Q: The target is a STAS/SEC14 domain-containing protein from Flammeovirga, possibly a single domain of it: MKFNQIYKSDFQEIGYNESYQIIKSTWNTPINLSEKIYRQELNQYFDILKQTTPKNVLVDAVKAYYQILPETQEWMQKRSFEIHKEVNLKKMAWLVSSDLFSQMTFDQAIENLNEVVEFQLKYFDDLDDAQNWLK

The starting binder is a nanobody, numbered sequentially along its chain: DVQLVESGGGLVQAGGSLGLSCAASGTTSGPIVVGWYRQAPGKQREMVATSRPDEDPDYADSAKGRFTISRDNAKNTVYLQMNSLKPEDTAVYYCNYLRFSDRIVLQFYWGQGTQVTVSS

Co-folded model of the target and the binder:
Amino acid sequence: MKFNQIYKSDFQEIGYNESYQIIKSTWNTPINLSEKIYRQELNQYFDILKQTTPKNVLVDAVKAYYQILPETQEWMQKRSFEIHKEVNLKKMAWLVSSDLFSQMTFDQAIENLNEVVEFQLKYFDDLDDAQNWLK
Amino acid sequence: DVQLVESGGGLVQAGGSLGLSCAASGTTSGPIVVGWYRQAPGKQREMVATSRPDEDPDYADSAKGRFTISRDNAKNTVYLQMNSLKPEDTAVYYCNYLRFSDRIVLQFYWGQGTQVTVSS
């Protein structure tokens, strides 16, 4: 499956597969990333969702090592509910982080998101399995 | 339910070596992501090494070149070989497992920890 790159920074790459209507967000974040920069990267993700209105999202968090602070979790949660509902998301595949503390903070930040927005959320350890589920 | 038991900690002189083990017991298949973490007094728990299927292990900068994470799937055991130990490696070392058999619910497991003390 091929994604056309539409955004790249030091910390995130976002690609779009128009045929399957999938946004793939790939994170590469150090543990000491600033909260301000992390929020800026999240806003890029949300803006791109609004621009592309994808059916499905693939989050590649394998190298996402930033641990989200509680205040940022609350900030992110409010925006996540609004934007994922606005674009009428159907599925999210999540490639789990290699850092389990980071993954725990991600899980807290998206708590109940898939129930409130009514999409399916599944976790994966393999990219091909995640892509096949989203087809 | 998975239970994790760390062992192999102890007192060692600077420049020495220790091998830590994390034995897993419980009802289900092996973990998806495993890791070793440590916590020194007055400090936050930090990642030391992680391992996941089909990828090379990842290490904290402080551990690179000195520590090696490995698995023995037949024994359901994860290891951390620590060489060239320094006093700043003194900490309680914890293993951690992540599992999700149904792809819906993340299951995080921690051991009780094993003390490593490196004397100068």

A: All structures and binding outcomes here come from computational prediction, not measurement.

Q: With the starting design as the template, how does I104G+V105L affect the binder?

A: It probably underperforms the template by a wide margin. Both positions lie in CDR3, where I104 only grazes the target's L121 and Y123, and V105 has no stable contact. With the mutations, no reliable binding pose emerges, a larger effect than those sparse contacts explain.

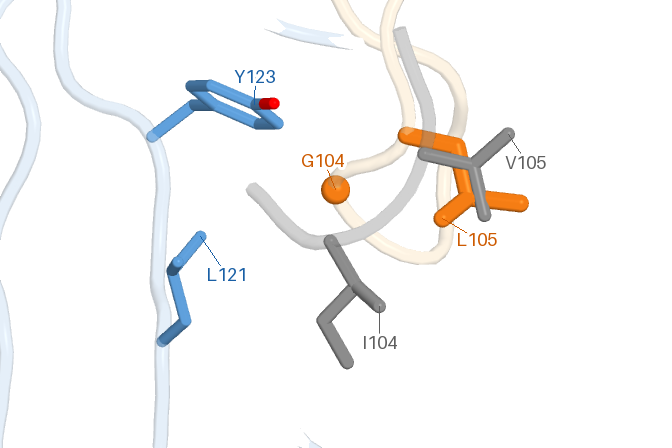
I104G+V105L near the target's L121 and Y123, with old side chains in gray, new ones in orange and target residues in blue. In every panel, a dashed line is a polar contact in that particular model; a bond that most other predictions lack is treated as absent in the text.

Q: Could I104G alone give the binder a tighter hold?

A: No, a far looser hold is predicted, again without a convincing pose. The glycine is therefore enough to do the damage. It removes a branched side chain and frees the backbone, so I104 may matter more for shaping this CDR3 than for touching the target.

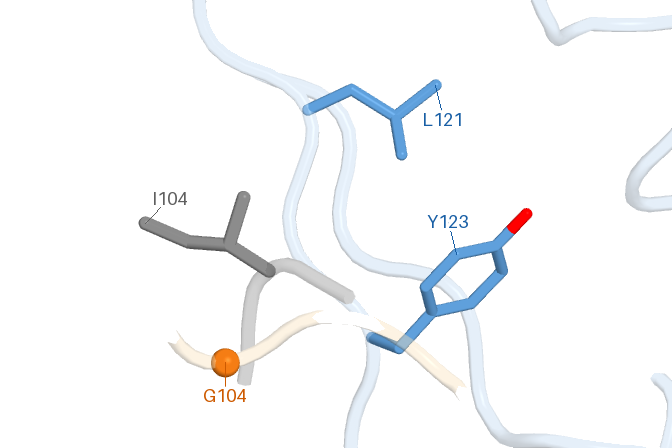
I104G beside the target's L121 and Y123.

Q: What's the effect of R99G+I104G on binding?

A: Strongly negative, by prediction. The binder's R99, also in CDR3, has no lasting target contact to lose. Adding a second glycine there does not rescue I104G, and the pose remains uncertain. The starting design stays the template.

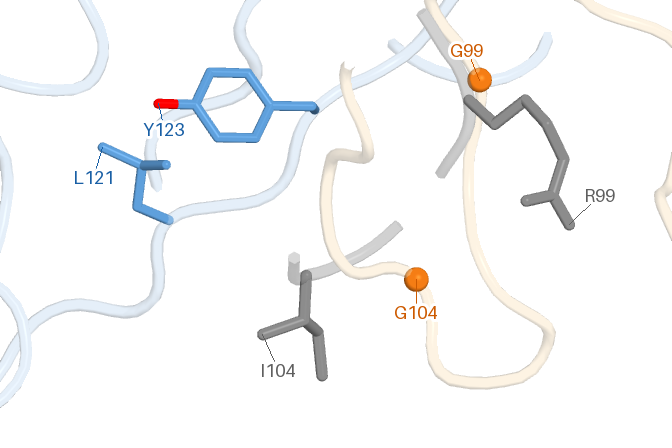
R99G+I104G, with the target's L121 and Y123.

Q: Would you label F100V+I104G a gain, a loss or neutral?

A: A predicted gain, and it becomes the template. In CDR3, F100 rests against the target's V96, Y123, F124 and D125. The smaller valine keeps those contacts and adds a hydrogen bond from its backbone to D125, while G104 brushes the target's K122 and Y123. Elsewhere, the binder's M47 reaches the target's Y65, and its R103 gives up contact with K122 and hydrogen bonds to the Y123 backbone.

Since I104G alone fares badly, valine makes the difference in this background, perhaps by letting the loop settle differently. F100V by itself is untested.

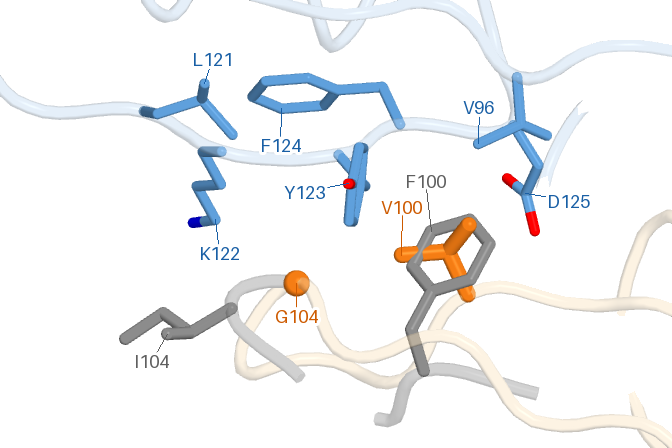
F100V+I104G, with the target's V96 and its stretch from L121 to D125.

Q: Describe how T50M+V100W binds compared with the new template.

A: It is predicted to bind far more weakly, and in a different pose. In CDR2, T50 lies against the target's S98, whereas methionine meets I31 and Q67. Tryptophan abandons valine's contacts with the target's V96, F124 and D125, lying instead against L100, M104 and Y123 and hydrogen bonding to the L100 backbone. The added bulk may not fit the original pose, though neither mutation can be blamed separately.

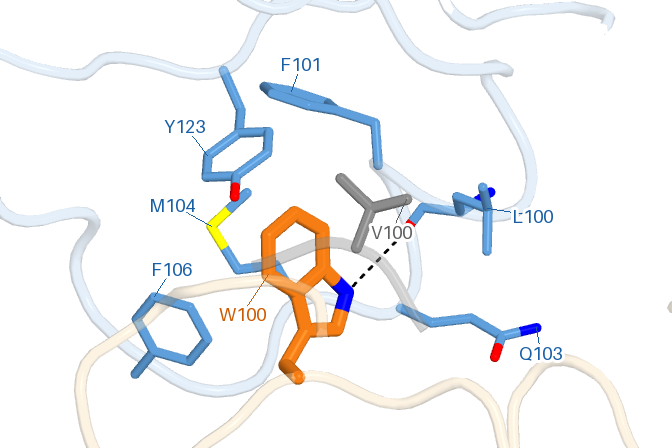
V100W, with the old binder laid onto the new pose, near the target's L100, F101, M104 and Y123.

Q: Evaluate F108E against the template.

A: It probably underperforms. The binder's F108, in CDR3, covers L100 on a target helix. Glutamate still touches that leucine, but the binder's N96 no longer does. A charged carboxylate is likely a poor substitute for an aromatic ring on this hydrophobic surface.

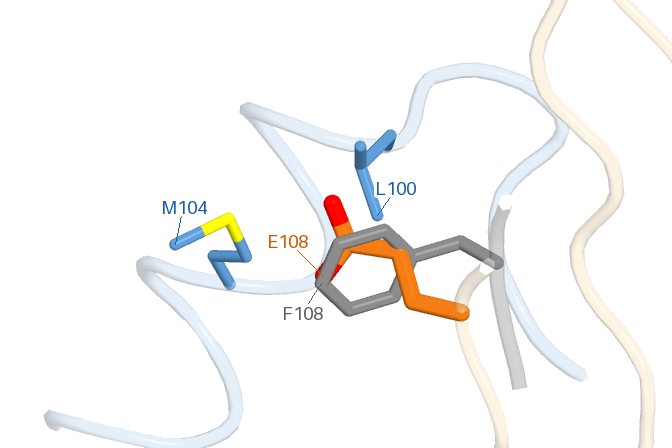
F108E beside the target's L100 and M104.

Q: Could G104V tighten the hold?

A: No, the predicted hold is looser. Like glycine, valine only skims the target's K122 and Y123, with a light touch on L121 too. The binder's R103 regains its K122 contact and a backbone hydrogen bond to Y123, and R52 gains packing on the target's V96. However, the binder's V100 loses V96 and F124, and M47 loses Y65.

Positions 100 and 104 seem coupled: glycine is harmful alongside F100 but preferred to valine alongside V100.

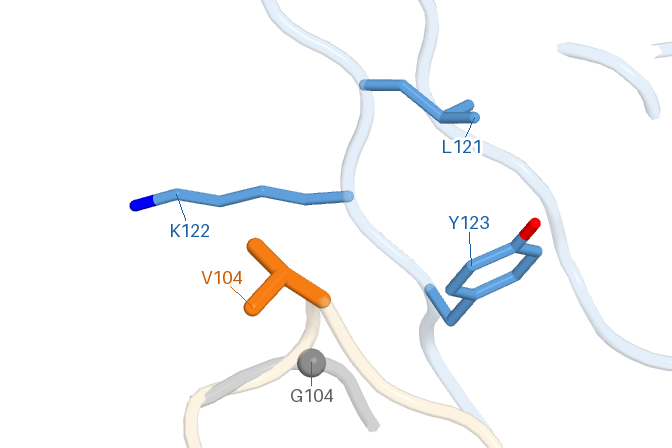
G104V beside the target's L121, K122 and Y123.

Q: What's the predicted effect of F108W?

A: Positive. Tryptophan keeps phenylalanine's contact with the target's L100, and the binder's L98 now closes on that leucine as well. Taken with the glutamate result, this suggests that the site rewards a broad, largely nonpolar ring. F108W joins the template.

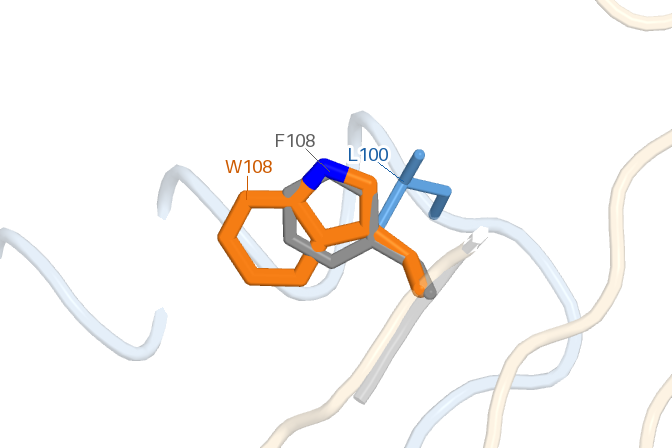
F108W against the target's L100.

Q: Is D54R+D58F a gain, a loss or neutral?

A: A gain in predicted binding, so both CDR2 mutations carry forward. D54 has no steady partner, whereas arginine forms a salt bridge with the target's D126. D58 has a salt bridge to the target's K63, and both touches and hydrogen bonds to Y65. Phenylalanine trades the polar bonds for packing against I31 and Y65. The binder's M47 also reaches I31, while T50 loses a hydrogen bond to Y65.

Complementary charge and better nonpolar coverage are both plausible causes, but this design cannot separate them.

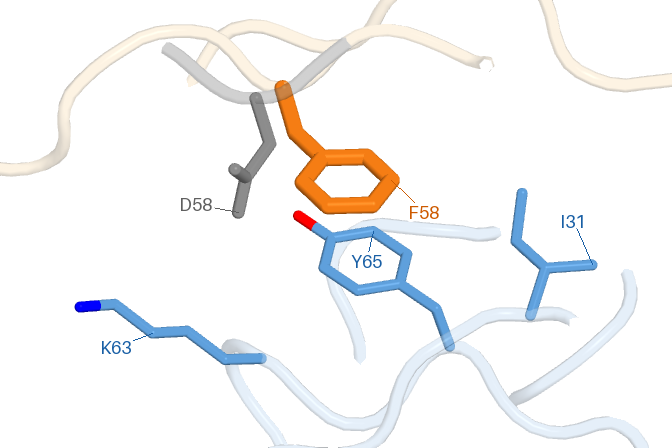
D58F among the target's I31, K63 and Y65.

Q: How does T50H bind compared with this template?

A: Far more weakly, according to the prediction. Histidine keeps threonine's contact with the target's S98 and adds Y65, but its neighbors suffer. The binder's M47 loses the target's I31 and D99, and F58 also loses I31. The ring probably crowds a space suited to a small side chain.

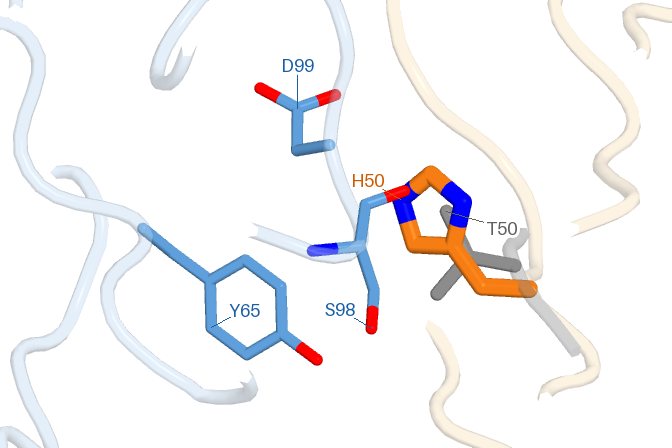
T50H near the target's Y65, S98 and D99.

Q: Evaluate how P31S affects the binder.

A: It probably matches the template, which is kept. Proline at this CDR1 position leans on the target's D125, and serine does the same. The contact apparently does not need proline's rigid ring.

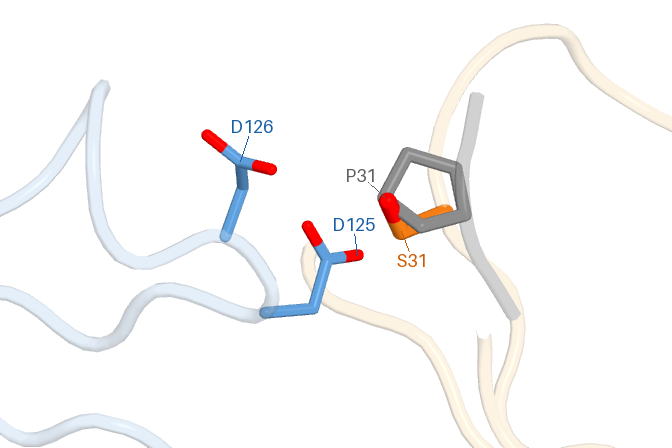
P31S near the target's D125 and D126.

Q: Could T50I+R54Y give a tighter hold?

A: No, a looser one is expected. Isoleucine touches the target's S98 just as threonine does, while tyrosine gives up arginine's salt bridge to the target's D126 and finds no stable replacement. The lost charge pair is the visible explanation, though isoleucine's greater size or missing hydroxyl could contribute.

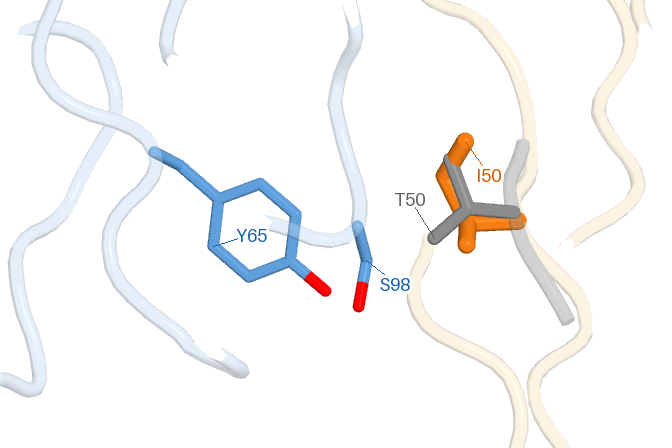
T50I near the target's Y65 and S98.

Q: What's the effect of R52L on binding?

A: Sharply negative in the prediction. From CDR2, R52 lies against the target's V62 and hydrogen bonds to both S98 and the backbone of V96. With leucine, no dependable pose is found. Its shorter, nonpolar side chain cannot make those bonds, suggesting that arginine anchors the binder to this target loop.

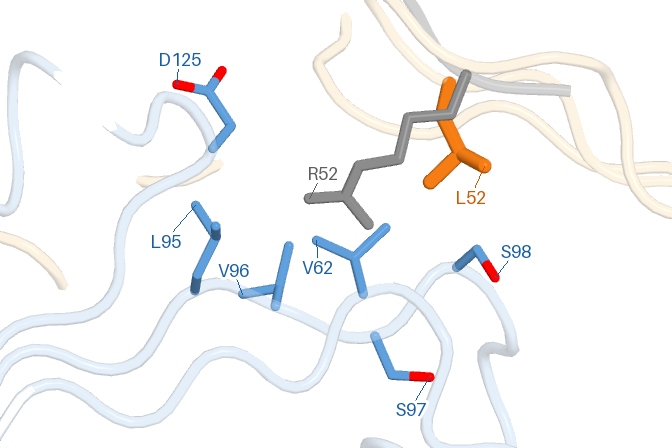
R52L with the target's V62, L95 to S98, and D125.

Q: Would you label V105L a gain, a loss or neutral?

A: Neutral for predicted binding, so the template stands. Neither valine nor leucine makes a persistent target contact from this CDR3 position. Swapping similar hydrophobic residues here seems to matter little, consistent with I104G accounting for the earlier I104G+V105L loss.

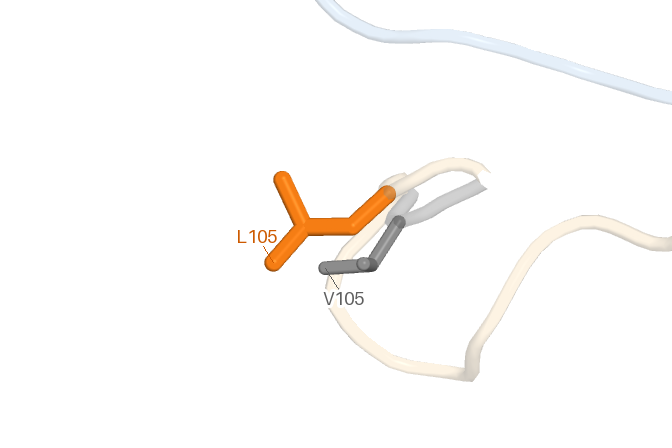
V105L, with no target residue close enough to be drawn.

Q: Describe how F58E+Q107P binds relative to the template.

A: It is modelled as binding much more weakly. Glutamate forms a salt bridge to the target's K63 but surrenders phenylalanine's packing on I31 and Y65. Position 107, in CDR3, has no steady contact as glutamine or proline. The binder's M47 loses the target's I31, E55 loses V62, and V100 loses its backbone hydrogen bond to D125. In exchange, R52 bonds to the D125 backbone and L98 meets the target's V96.

Losing the aromatic ring may be costly, and proline may distort CDR3, but their shares are unresolved.

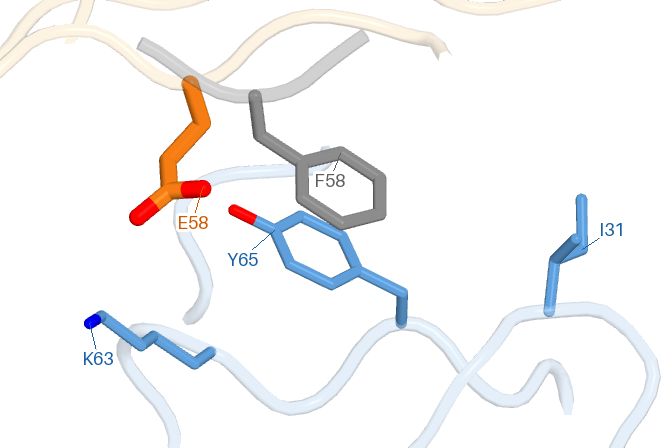
F58E among the target's I31, K63 and Y65.

Q: Evaluate P31M+E55G against the template.

A: It probably underperforms by a large margin. Methionine loses proline's contact with the target's D125. In CDR2, glycine removes both E55's packing on the target's V62 and its salt bridge to K63. The binder's R52 gains packing on S98, but M47 and F58 lose the target's I31, and L98 loses L100. Removing glutamate could loosen CDR2, yet the tolerance for serine at 31 does not clear the larger methionine.

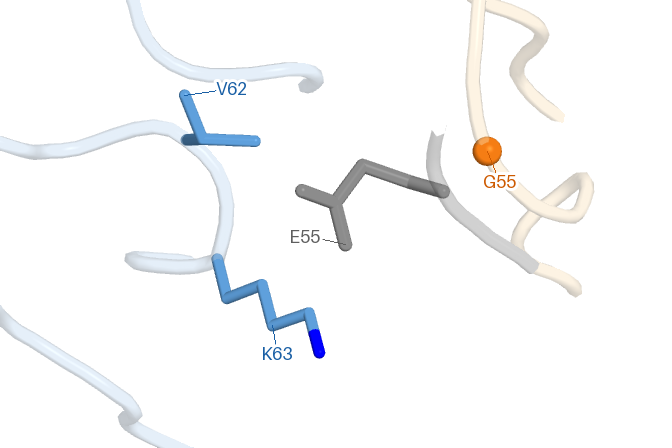
E55G beside the target's V62 and K63.

Q: Which design is best overall?

A: The one carrying D54R+D58F+F100V+I104G+F108W. It is predicted to bind far better than the starting design, with a confidently modelled interface: DVQLVESGGGLVQAGGSLGLSCAASGTTSGPIVVGWYRQAPGKQREMVATSRPREDPFYADSAKGRFTISRDNAKNTVYLQMNSLKPEDTAVYYCNYLRVSDRGVLQWYWGQGTQVTVSS

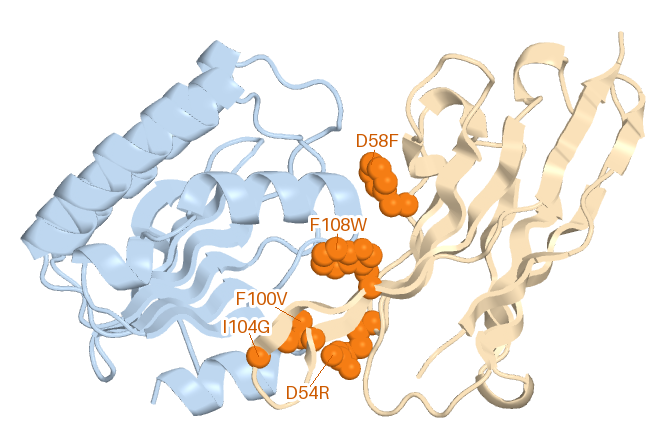
The whole final complex, with the target in pale blue, the binder in pale orange and the side chains that differ from the start as orange spheres.

Q: What does this target want from a binder?

A: The predictions favor hydrophobic cover for the target's helical L100 and F101. Tryptophan is the best residue tried at binder position 108, joined on L100 by N96, L98 and W110. The framework's Y37, R45 and W110 meet F101, and Y37 also hydrogen bonds to the target's D99 and L100 backbone, although these supporting positions are not varied.

In CDR2, they favor arginine at 52 for hydrogen bonds to the target's V96 and S98, and a small threonine at 50 against S98. With less certainty, because the mutations come in pairs, they favor arginine at 54 opposite the target's D126, glutamate at 55 opposite K63, and phenylalanine at 58 over I31 and Y65.

In CDR3, they favor valine at 100 against the target's V96 and Y123 to D125, paired with glycine at 104. Serine at binder position 31 and leucine at 105 are tolerated.

The predictions argue against bulk at 50, leucine in place of R52, a negative charge at 108, and glycine at 104 while phenylalanine remains at 100. They also caution against trusting a single added contact or salt bridge when the surrounding packing is lost.